Researcher: This site on a lipoprotein from Alphaproteobacteria sets charged arginines beside small alanines, glycines and a hydrophobic patch. How does a nanobody cover such mixed chemistry?

Target: MRPFTTAVAALALGLVSACTEPPATPAASSQTSAQAGMQGTPIEFRVVADSGNPSSCQRFDAALSRVHTLTRTGATASLTSAGGISSTMTQTSPNVFTTNYSLGGTTLNVVADASTSPKTLQVREAKLGCRWHAVAP

Starting nanobody: EVQLVESGGGVVQPGGSLRLSCAASGSNFIILISAWYRQAPGKQRELVALISRRGRTESADSVKGRFTISRVNAKDTVYLQMNSLRPEDTALYYCYMIVRRGGELDEYWGQGTLVTVSS

Predicted starting complex, target first:
């Protein structure tokens, strides 16, 4: 049992008003166009189920045995499946991204490793022992 | 809680057509993926076709060009149009949906509707 830390919203006070209006300059808008291109090149992973999975693992194929596109942005990444499920991933070491998401009360662990060639994506469900993988150049 | 109800199964001759329907009912859910699976006697359940929230479809190679999945979002209903049916399409067909409810992803199965293709 873990205690949850209660966030204390202390508030109060009289303000020092933030009287700073941001200067509205059109020149800052051109940097917005460059920032819109800051996403890394998308990596497409065609995920397949590992051989030897128990047959009960097939229920996850609609979500998992699809193309998943990894788009990296700095220390985070977005992984979007062709089925429309999207997850934010966290970098756990250089160019290695992880997330967990729950489907029907089942936790799926996802690791995308873009630090090697070929790049890999692996999905594991530990209770049933289900695994999926993909390789990308 | 979401319930899926299939209909449209039956007996048809080879070359015939059937249209399966699956209606989802419940409260406070958004369908992300709808799919049809089938299971023939003595075989493992297999994915037949799916449709995503944005309308992208995928089909098994064995049914491509013959089966079309579609949906009507206002009715929370997905359809499988099955044309040019063959005896190997004989199976129990299951509706399957992945939904978002309250920030969680849940999966639901229908009870199955039987399709028999024989002369």
């Amino acid at each position: 049992m873990r205690p949850f830390t209660t966030a204390v919203a202390a508030l109060a006070l009289g303000l020092v008003s933030a009287c700073t209006e941001p200067p509205a300059t059109p020149a800052a808008s051109s940097q917005t166009s460059a920032q819109a291109g800051m996403q890394g090149t998308p990596i497409e992973f065609r995920v397949v189920a590992d051989s030897g999975n128990p047959s009960s693992c097939q229920r996850f194929d609609a979500a998992l045995s699809r193309v998943h596109t990894l788009t990296r942005t700095g220390a985070t990444a977005s992984l979007t499946s062709a089925g429309g499920i999207s997850s934010t991933m966290t970098q756990t070491s250089p160019n290695v991204f992880t997330t967990n998401y729950s489907l029907g009360g089942t936790t799926l662990n996802v690791v995308a490793d873009a630090s090697t060639s070929p790049k890999t994506l692996q999905v594991r469900e530990a209770k049933l022992g289900c695994r999926w993988h993909a390789v990308a150049p | 809680e979401v319930q899926l109800v299939e209909s449209g199964g039956g007996v048809v001759q080879p070359g015939g057509s059937l249209r399966l329907s699956c209606a989802a009912s419940g409260s406070n859910f958004i369908i992300l993926i709808s799919a049809w699976y089938r299971q023939a006697p003595g075989k493992q359940r297999e994915l037949v076709a799916l449709i995503s929230r944005r309308g992208r479809t995928e089909s098994a190679d064995s049914v491509k060009g013959r089966f079309t999945i579609s949906r009507v979002n206002a009715k929370d209903t997905v359809y499988l149009q099955m044309n040019s049916l063959r005896p190997e399409d004989t199976a129990l067909y299951y509706c399957y949906m992945i939904v978002r409810r309250g920030g969680e992803l849940d999966e639901y199965w229908g009870q199955g509707t039987l399709v028999t293709v024989s002369s």

Modeller: All structures here are predictions, and the binding outcomes are computed from them rather than measured. Numbering runs sequentially along each chain, with no antibody scheme. The nanobody's Y37, Y96 and W109 sit against the target's helix around R59 and A62. Its I33, I98 and L105 cover the patch around target I85 and L103, while its E58 and E107 pair with target R66 and R59, respectively.

Researcher: What does Y96R+I98G do in the nanobody's CDR3?

Modeller: Predicted affinity is far lower, with no reliable pose. Y96 hydrogen-bonds to the target's R59 backbone and rests on A62, while I98 covers target A63, I85 and L103. Arginine brings positive charge near R59 and glycine removes a hydrophobic side chain, so either could be responsible.

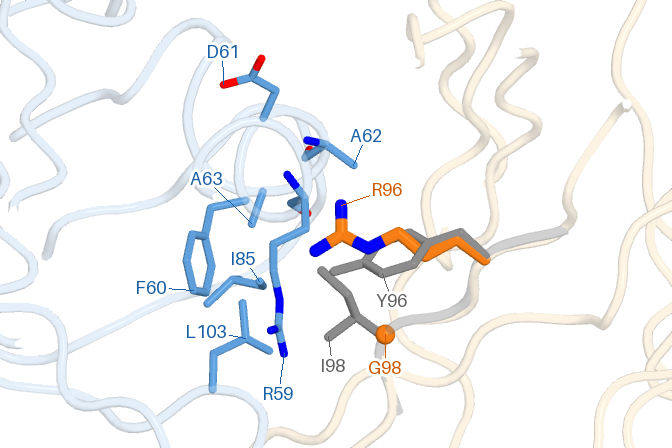
Y96R+I98G laid onto the earlier pose near target R59, A62, I85 and L103, with old side chains gray, new ones orange and target residues blue. Here and below, any dashes link polar atoms that lie close in one sampled model; the discussion ignores those that don't recur across predictions.

Researcher: And I33K+R56T, in CDR1 and CDR2?

Modeller: This mutant is expected to be a much weaker binder, and its placement is uncertain. I33 lies against target G83 and I85, probably a poor setting for lysine's charge. R56 rests on target A82, though, and the effects cannot be separated here.

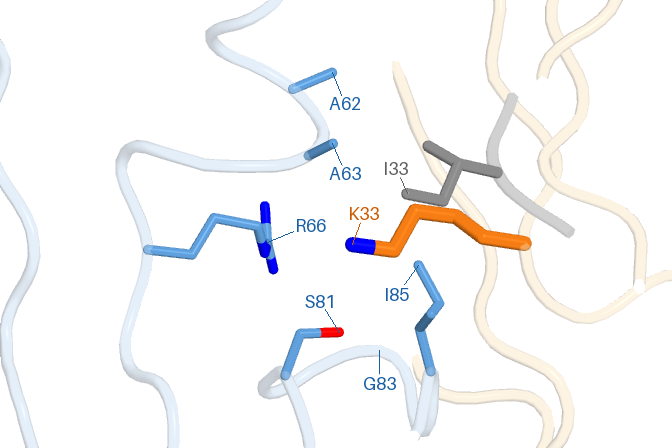
I33K near target A62, A63, G83 and I85.

Researcher: How about R53S+L105F+D106N?

Modeller: Predicted affinity is lower, and no dependable complex emerges. R53 and D106 only graze the target, whereas L105 nestles against target Y101 and L103 and shares a backbone hydrogen bond with G104. A rigid ring might disturb that fit, but no change is isolated.

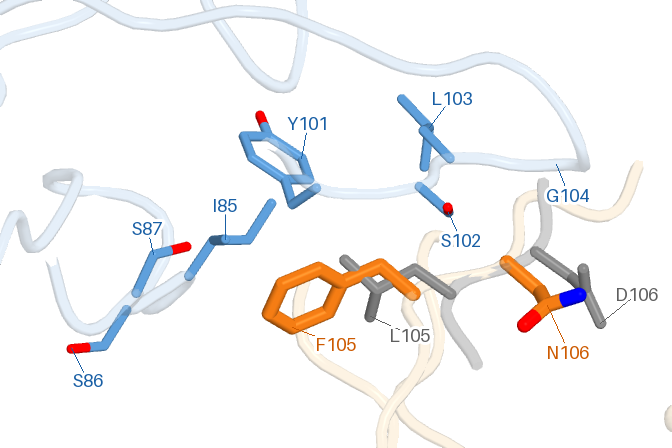
L105F+D106N near target Y101, L103 and G104.

Researcher: What follows from L50K+S52V+L105W?

Modeller: The set is expected to reduce affinity sharply, leaving the pose unresolved. In CDR2, L50 leans on target R66 and S52 on G83. Lysine could be repelled by that arginine, and tryptophan may be too large for the space L105 fills.

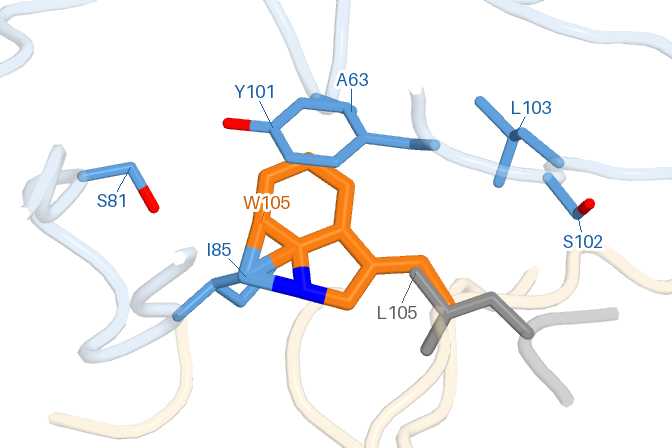
L105W near target I85, Y101 and L103.

Researcher: What about pairing S52V+R56T?

Modeller: That is expected to enhance affinity, and it becomes the incumbent. V52 stays on target G83, while T56 gives up the contact with A82. Elsewhere, the nanobody's Y37 gains hydrogen bonds to the target's Q58 and R59 backbone, and L105 reaches target I85 as I33 leaves it. The gain may come from this resettling. Since both changes are tolerated here, suspicion for the earlier losses shifts toward I33K, and toward L50K or L105W.

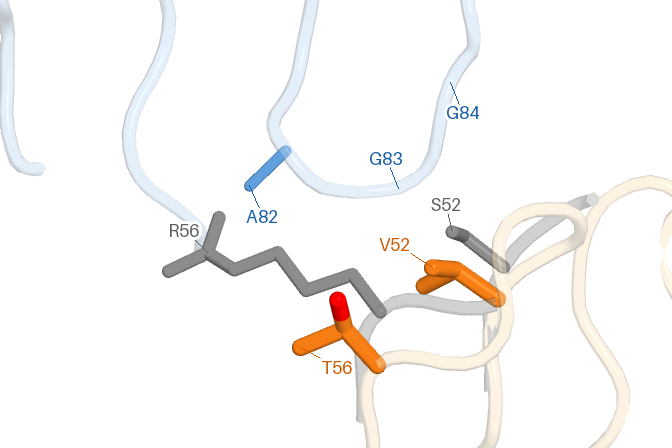
S52V+R56T near target A82, G83 and G84.

Researcher: On that background, what does L50Y+I98Y+L105T give?

Modeller: Far lower predicted affinity, without a trustworthy pose. In the incumbent, L50 touches target A62 and R66, and I98 and L105 share target I85 and L103. Swapping these aliphatic side chains for hydroxyl-bearing ones of different shapes plausibly spoils the packing.

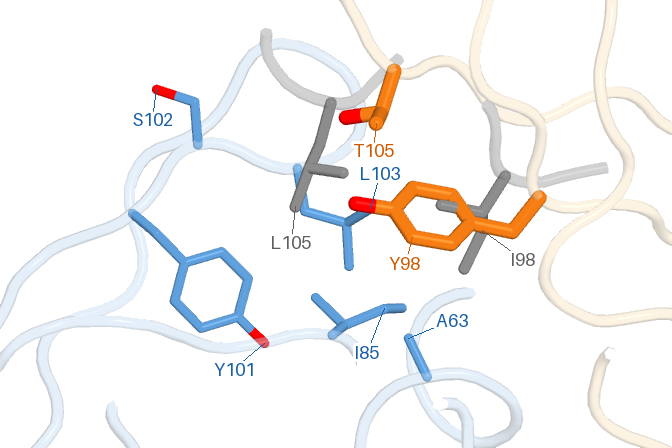
I98Y+L105T near target A63, I85, Y101 and L103.

Researcher: And T56Y alone?

Modeller: It is expected to be a much weaker binder. T56 has no lasting target contact, and the tyrosine merely brushes target A82, while the nanobody's Y37 loses its hydrogen bond to the R59 backbone. The ring may shift the whole approach, though these contacts hardly explain so large a drop.

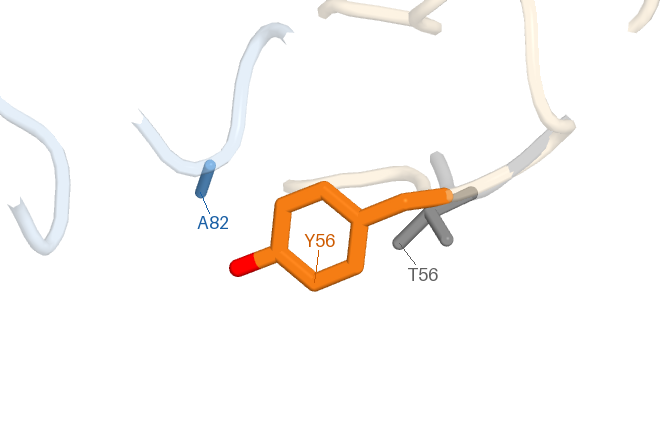
T56Y near target A82.

Researcher: What happens with L32R in CDR1?

Modeller: Predicted affinity is essentially unchanged, so the incumbent stays. L32 skims target G83 and I85, and arginine settles against I85. The nanobody's V52 picks up target A82 while I33 loses G83, so gains and losses may cancel.

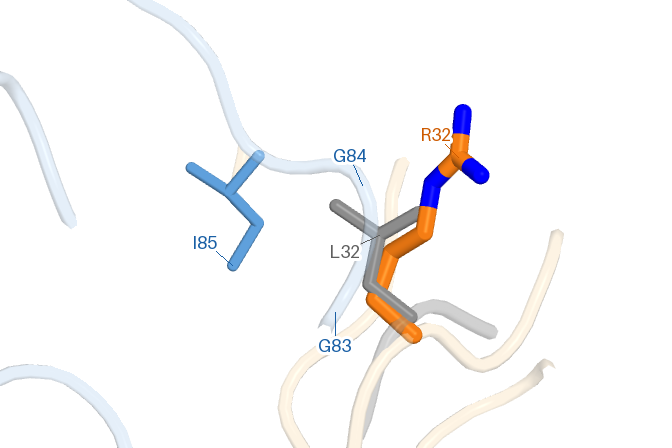
L32R near target G83, G84 and I85.

Researcher: How does Y96W fare?

Modeller: It is expected to reduce affinity greatly, and no convincing pose remains. Tryptophan is still aromatic, but it is larger and lacks tyrosine's hydroxyl. I infer that Y96's hydrogen bond to the target's R59 backbone and its fit over A62 need that particular geometry, which arginine also lacks.

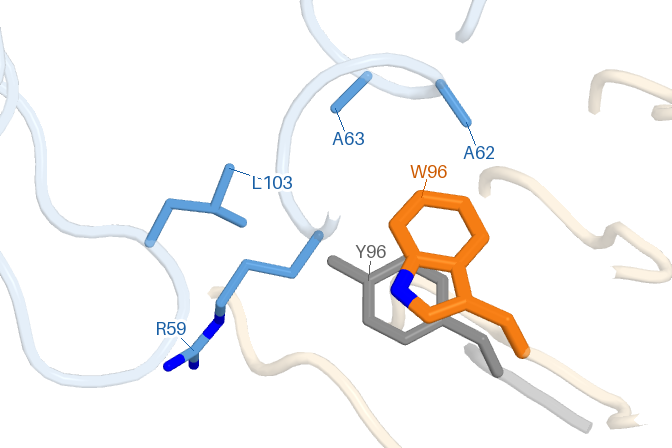
Y96W near target R59, A62, A63 and L103.

Researcher: And V52T+I98W+L105I?

Modeller: Predicted affinity is much lower, with the docking uncertain. Threonine adds polarity beside target G83, tryptophan adds bulk against A63, I85 and L103, and isoleucine moves the branch point next to the backbone that bonds to G104. Crowding at the nanobody's position 98 is plausible but unproven.

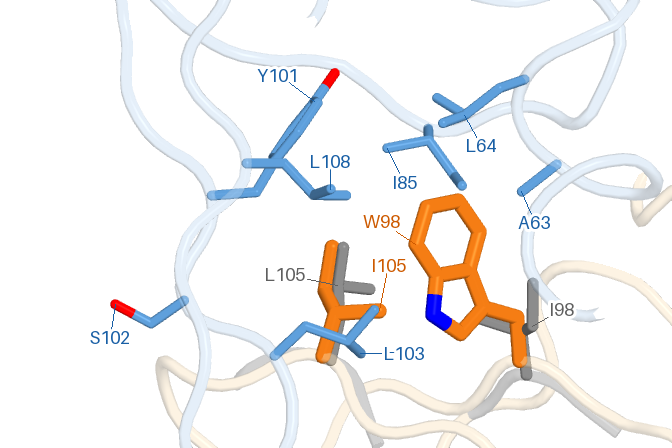
I98W+L105I near target A63, I85, Y101 and L103.

Researcher: What does I33V do?

Modeller: This mutant is expected to be a far weaker binder, with no settled pose. In the incumbent, I33 spans target A62 and G83. Valine is only one carbon smaller, which suggests that reaching these small residues takes isoleucine's full length.

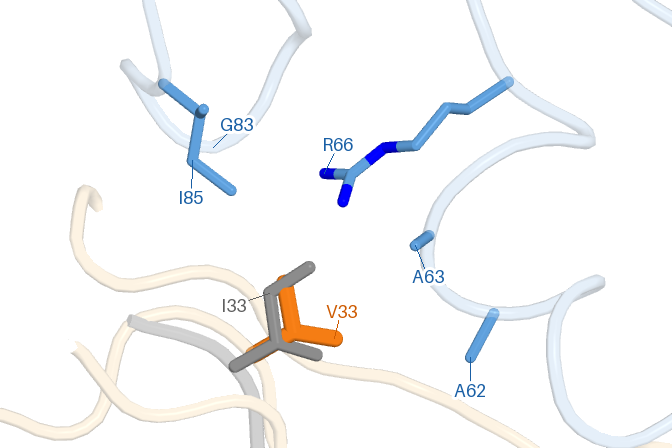
I33V near target A62, A63, G83 and I85.

Researcher: What about I33L+V52M?

Modeller: Predicted affinity is far lower, and the complex is poorly defined. Leucine keeps I33's volume but branches differently, while methionine lengthens the side chain facing target G83. Together with the lysine and valine results, this hints that isoleucine's shape matters, although V52M could contribute.

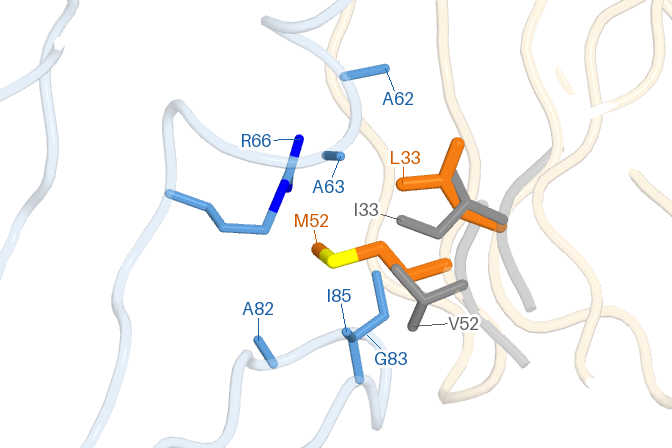
I33L+V52M near target A62, A82, G83 and I85.

Researcher: How does I31T+V52S+E107D compare?

Modeller: It is expected to be a stronger binder and takes over as incumbent. The restored S52 stays on target G83 and hydrogen-bonds to the A82 backbone, which valine's side chain cannot do. D107 keeps the salt bridge to target R59 and also touches L103. CDR1 position 31 makes no persistent contact either way. Both new contacts may help, but neither can be credited alone.

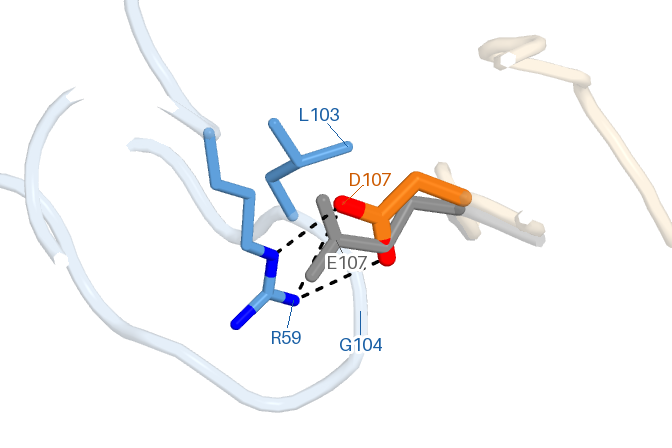
E107D near target R59, L103 and G104.

Researcher: And I98F+D106N+D107N?

Modeller: The combination is expected to reduce affinity severely, and it yields no credible pose. N107 lacks the charge for a salt bridge with target R59, and phenylalanine may crowd I98's place among A63, I85 and L103. D106 is peripheral, but neutralizing it removes further negative charge.

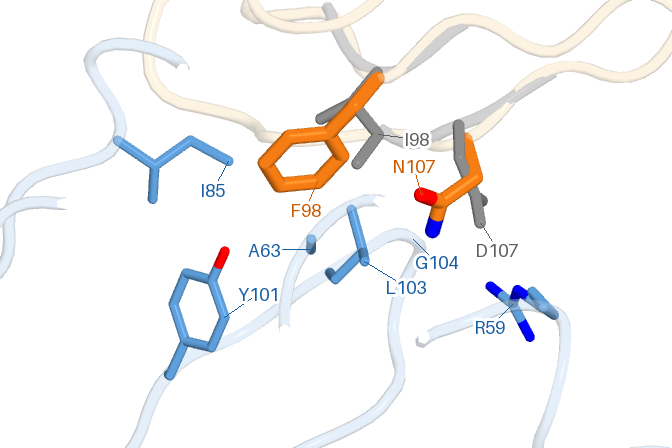
I98F+D107N laid onto the earlier pose near target R59, A63, I85 and L103.

Researcher: What comes of A35L+D106T?

Modeller: Much lower predicted affinity, with no reliable placement. The nanobody's A35 only just meets target A62, and D106 only just meets L103 and G104. Leucine may not fit there, or threonine may reshape CDR3, but such faint contacts leave the loss unexplained.

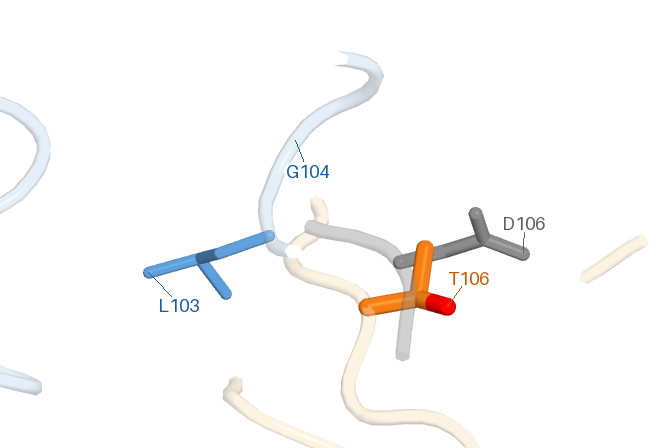
D106T near target L103 and G104.

Researcher: What about D107Q by itself?

Modeller: It is expected to be a far weaker binder, its pose unresolved. D107 pairs with target R59, as glutamate does in the earlier designs. Glutamine is about glutamate's size but neutral, so the missing charge is the likely cause, consistent with the asparagine mutant.

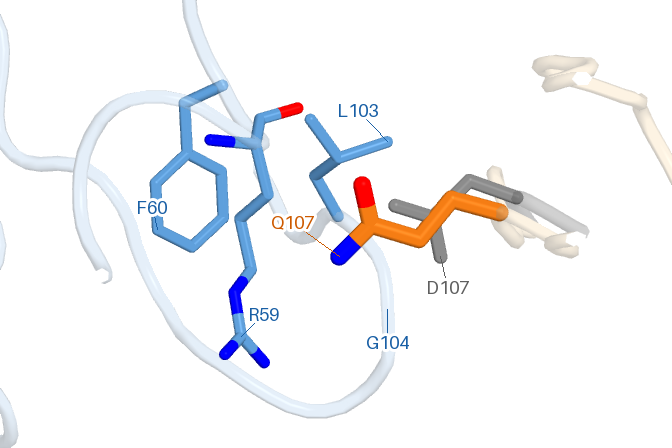
D107Q near target R59, F60, L103 and G104.

Researcher: And L50F?

Modeller: Predicted affinity is higher, making this the incumbent. Leucine touches target A62 and R66, whereas phenylalanine keeps R66 and trades A62 for G83. A flat ring can lie along an arginine and against a glycine's exposed backbone, which may explain the gain. The earlier L50Y comes with other changes, so it does not show that rings are unwelcome here.

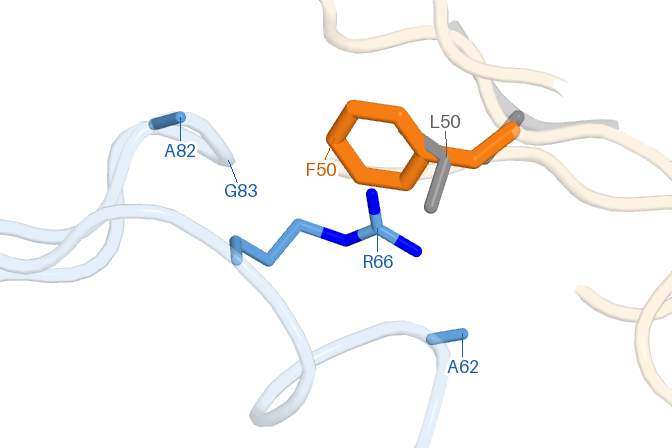
L50F near target A62, R66, A82 and G83.

Researcher: Which design comes out best overall?

Modeller: The one carrying I31T+L50F+R56T+E107D, with position 52 back at serine. Its interface is confidently modelled, and its predicted affinity is far higher than at the start.

Final nanobody: EVQLVESGGGVVQPGGSLRLSCAASGSNFITLISAWYRQAPGKQRELVAFISRRGTTESADSVKGRFTISRVNAKDTVYLQMNSLRPEDTALYYCYMIVRRGGELDDYWGQGTLVTVSS

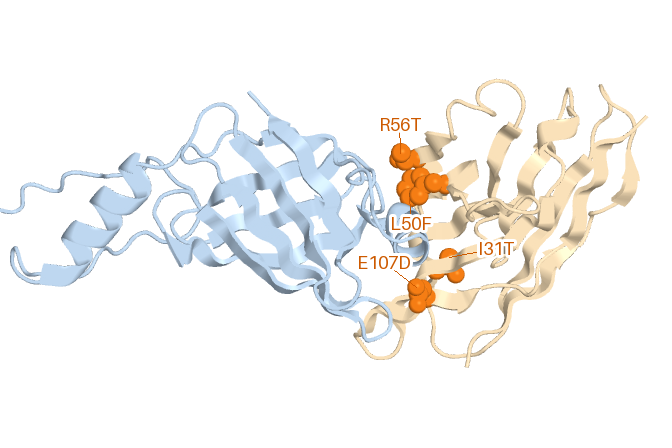
The whole final complex, with the target pale blue, the nanobody pale orange and side chains that differ from the start as orange spheres.

Researcher: So what does this target want from a binder?

Modeller: The predictions favor hydrogen bonds to its helix backbone from the nanobody's Y37 and Y96, supported by framework residues Q44, R45, L47 and W109. They favor acids facing its arginines, with D107 at target R59 and E58 at target R46 and R66. The nonpolar surface suits isoleucine at nanobody position 33, phenylalanine at 50 and a small residue at 52. I98 and L105 seem best kept, though they only ever change alongside other positions.

The predictions disfavor neutralizing 107, shortening I33, replacing Y96 with tryptophan and putting tyrosine at 56. Less certainly, they argue against positive charge at 33, 50 or 96 and aromatic bulk at 98 or 105.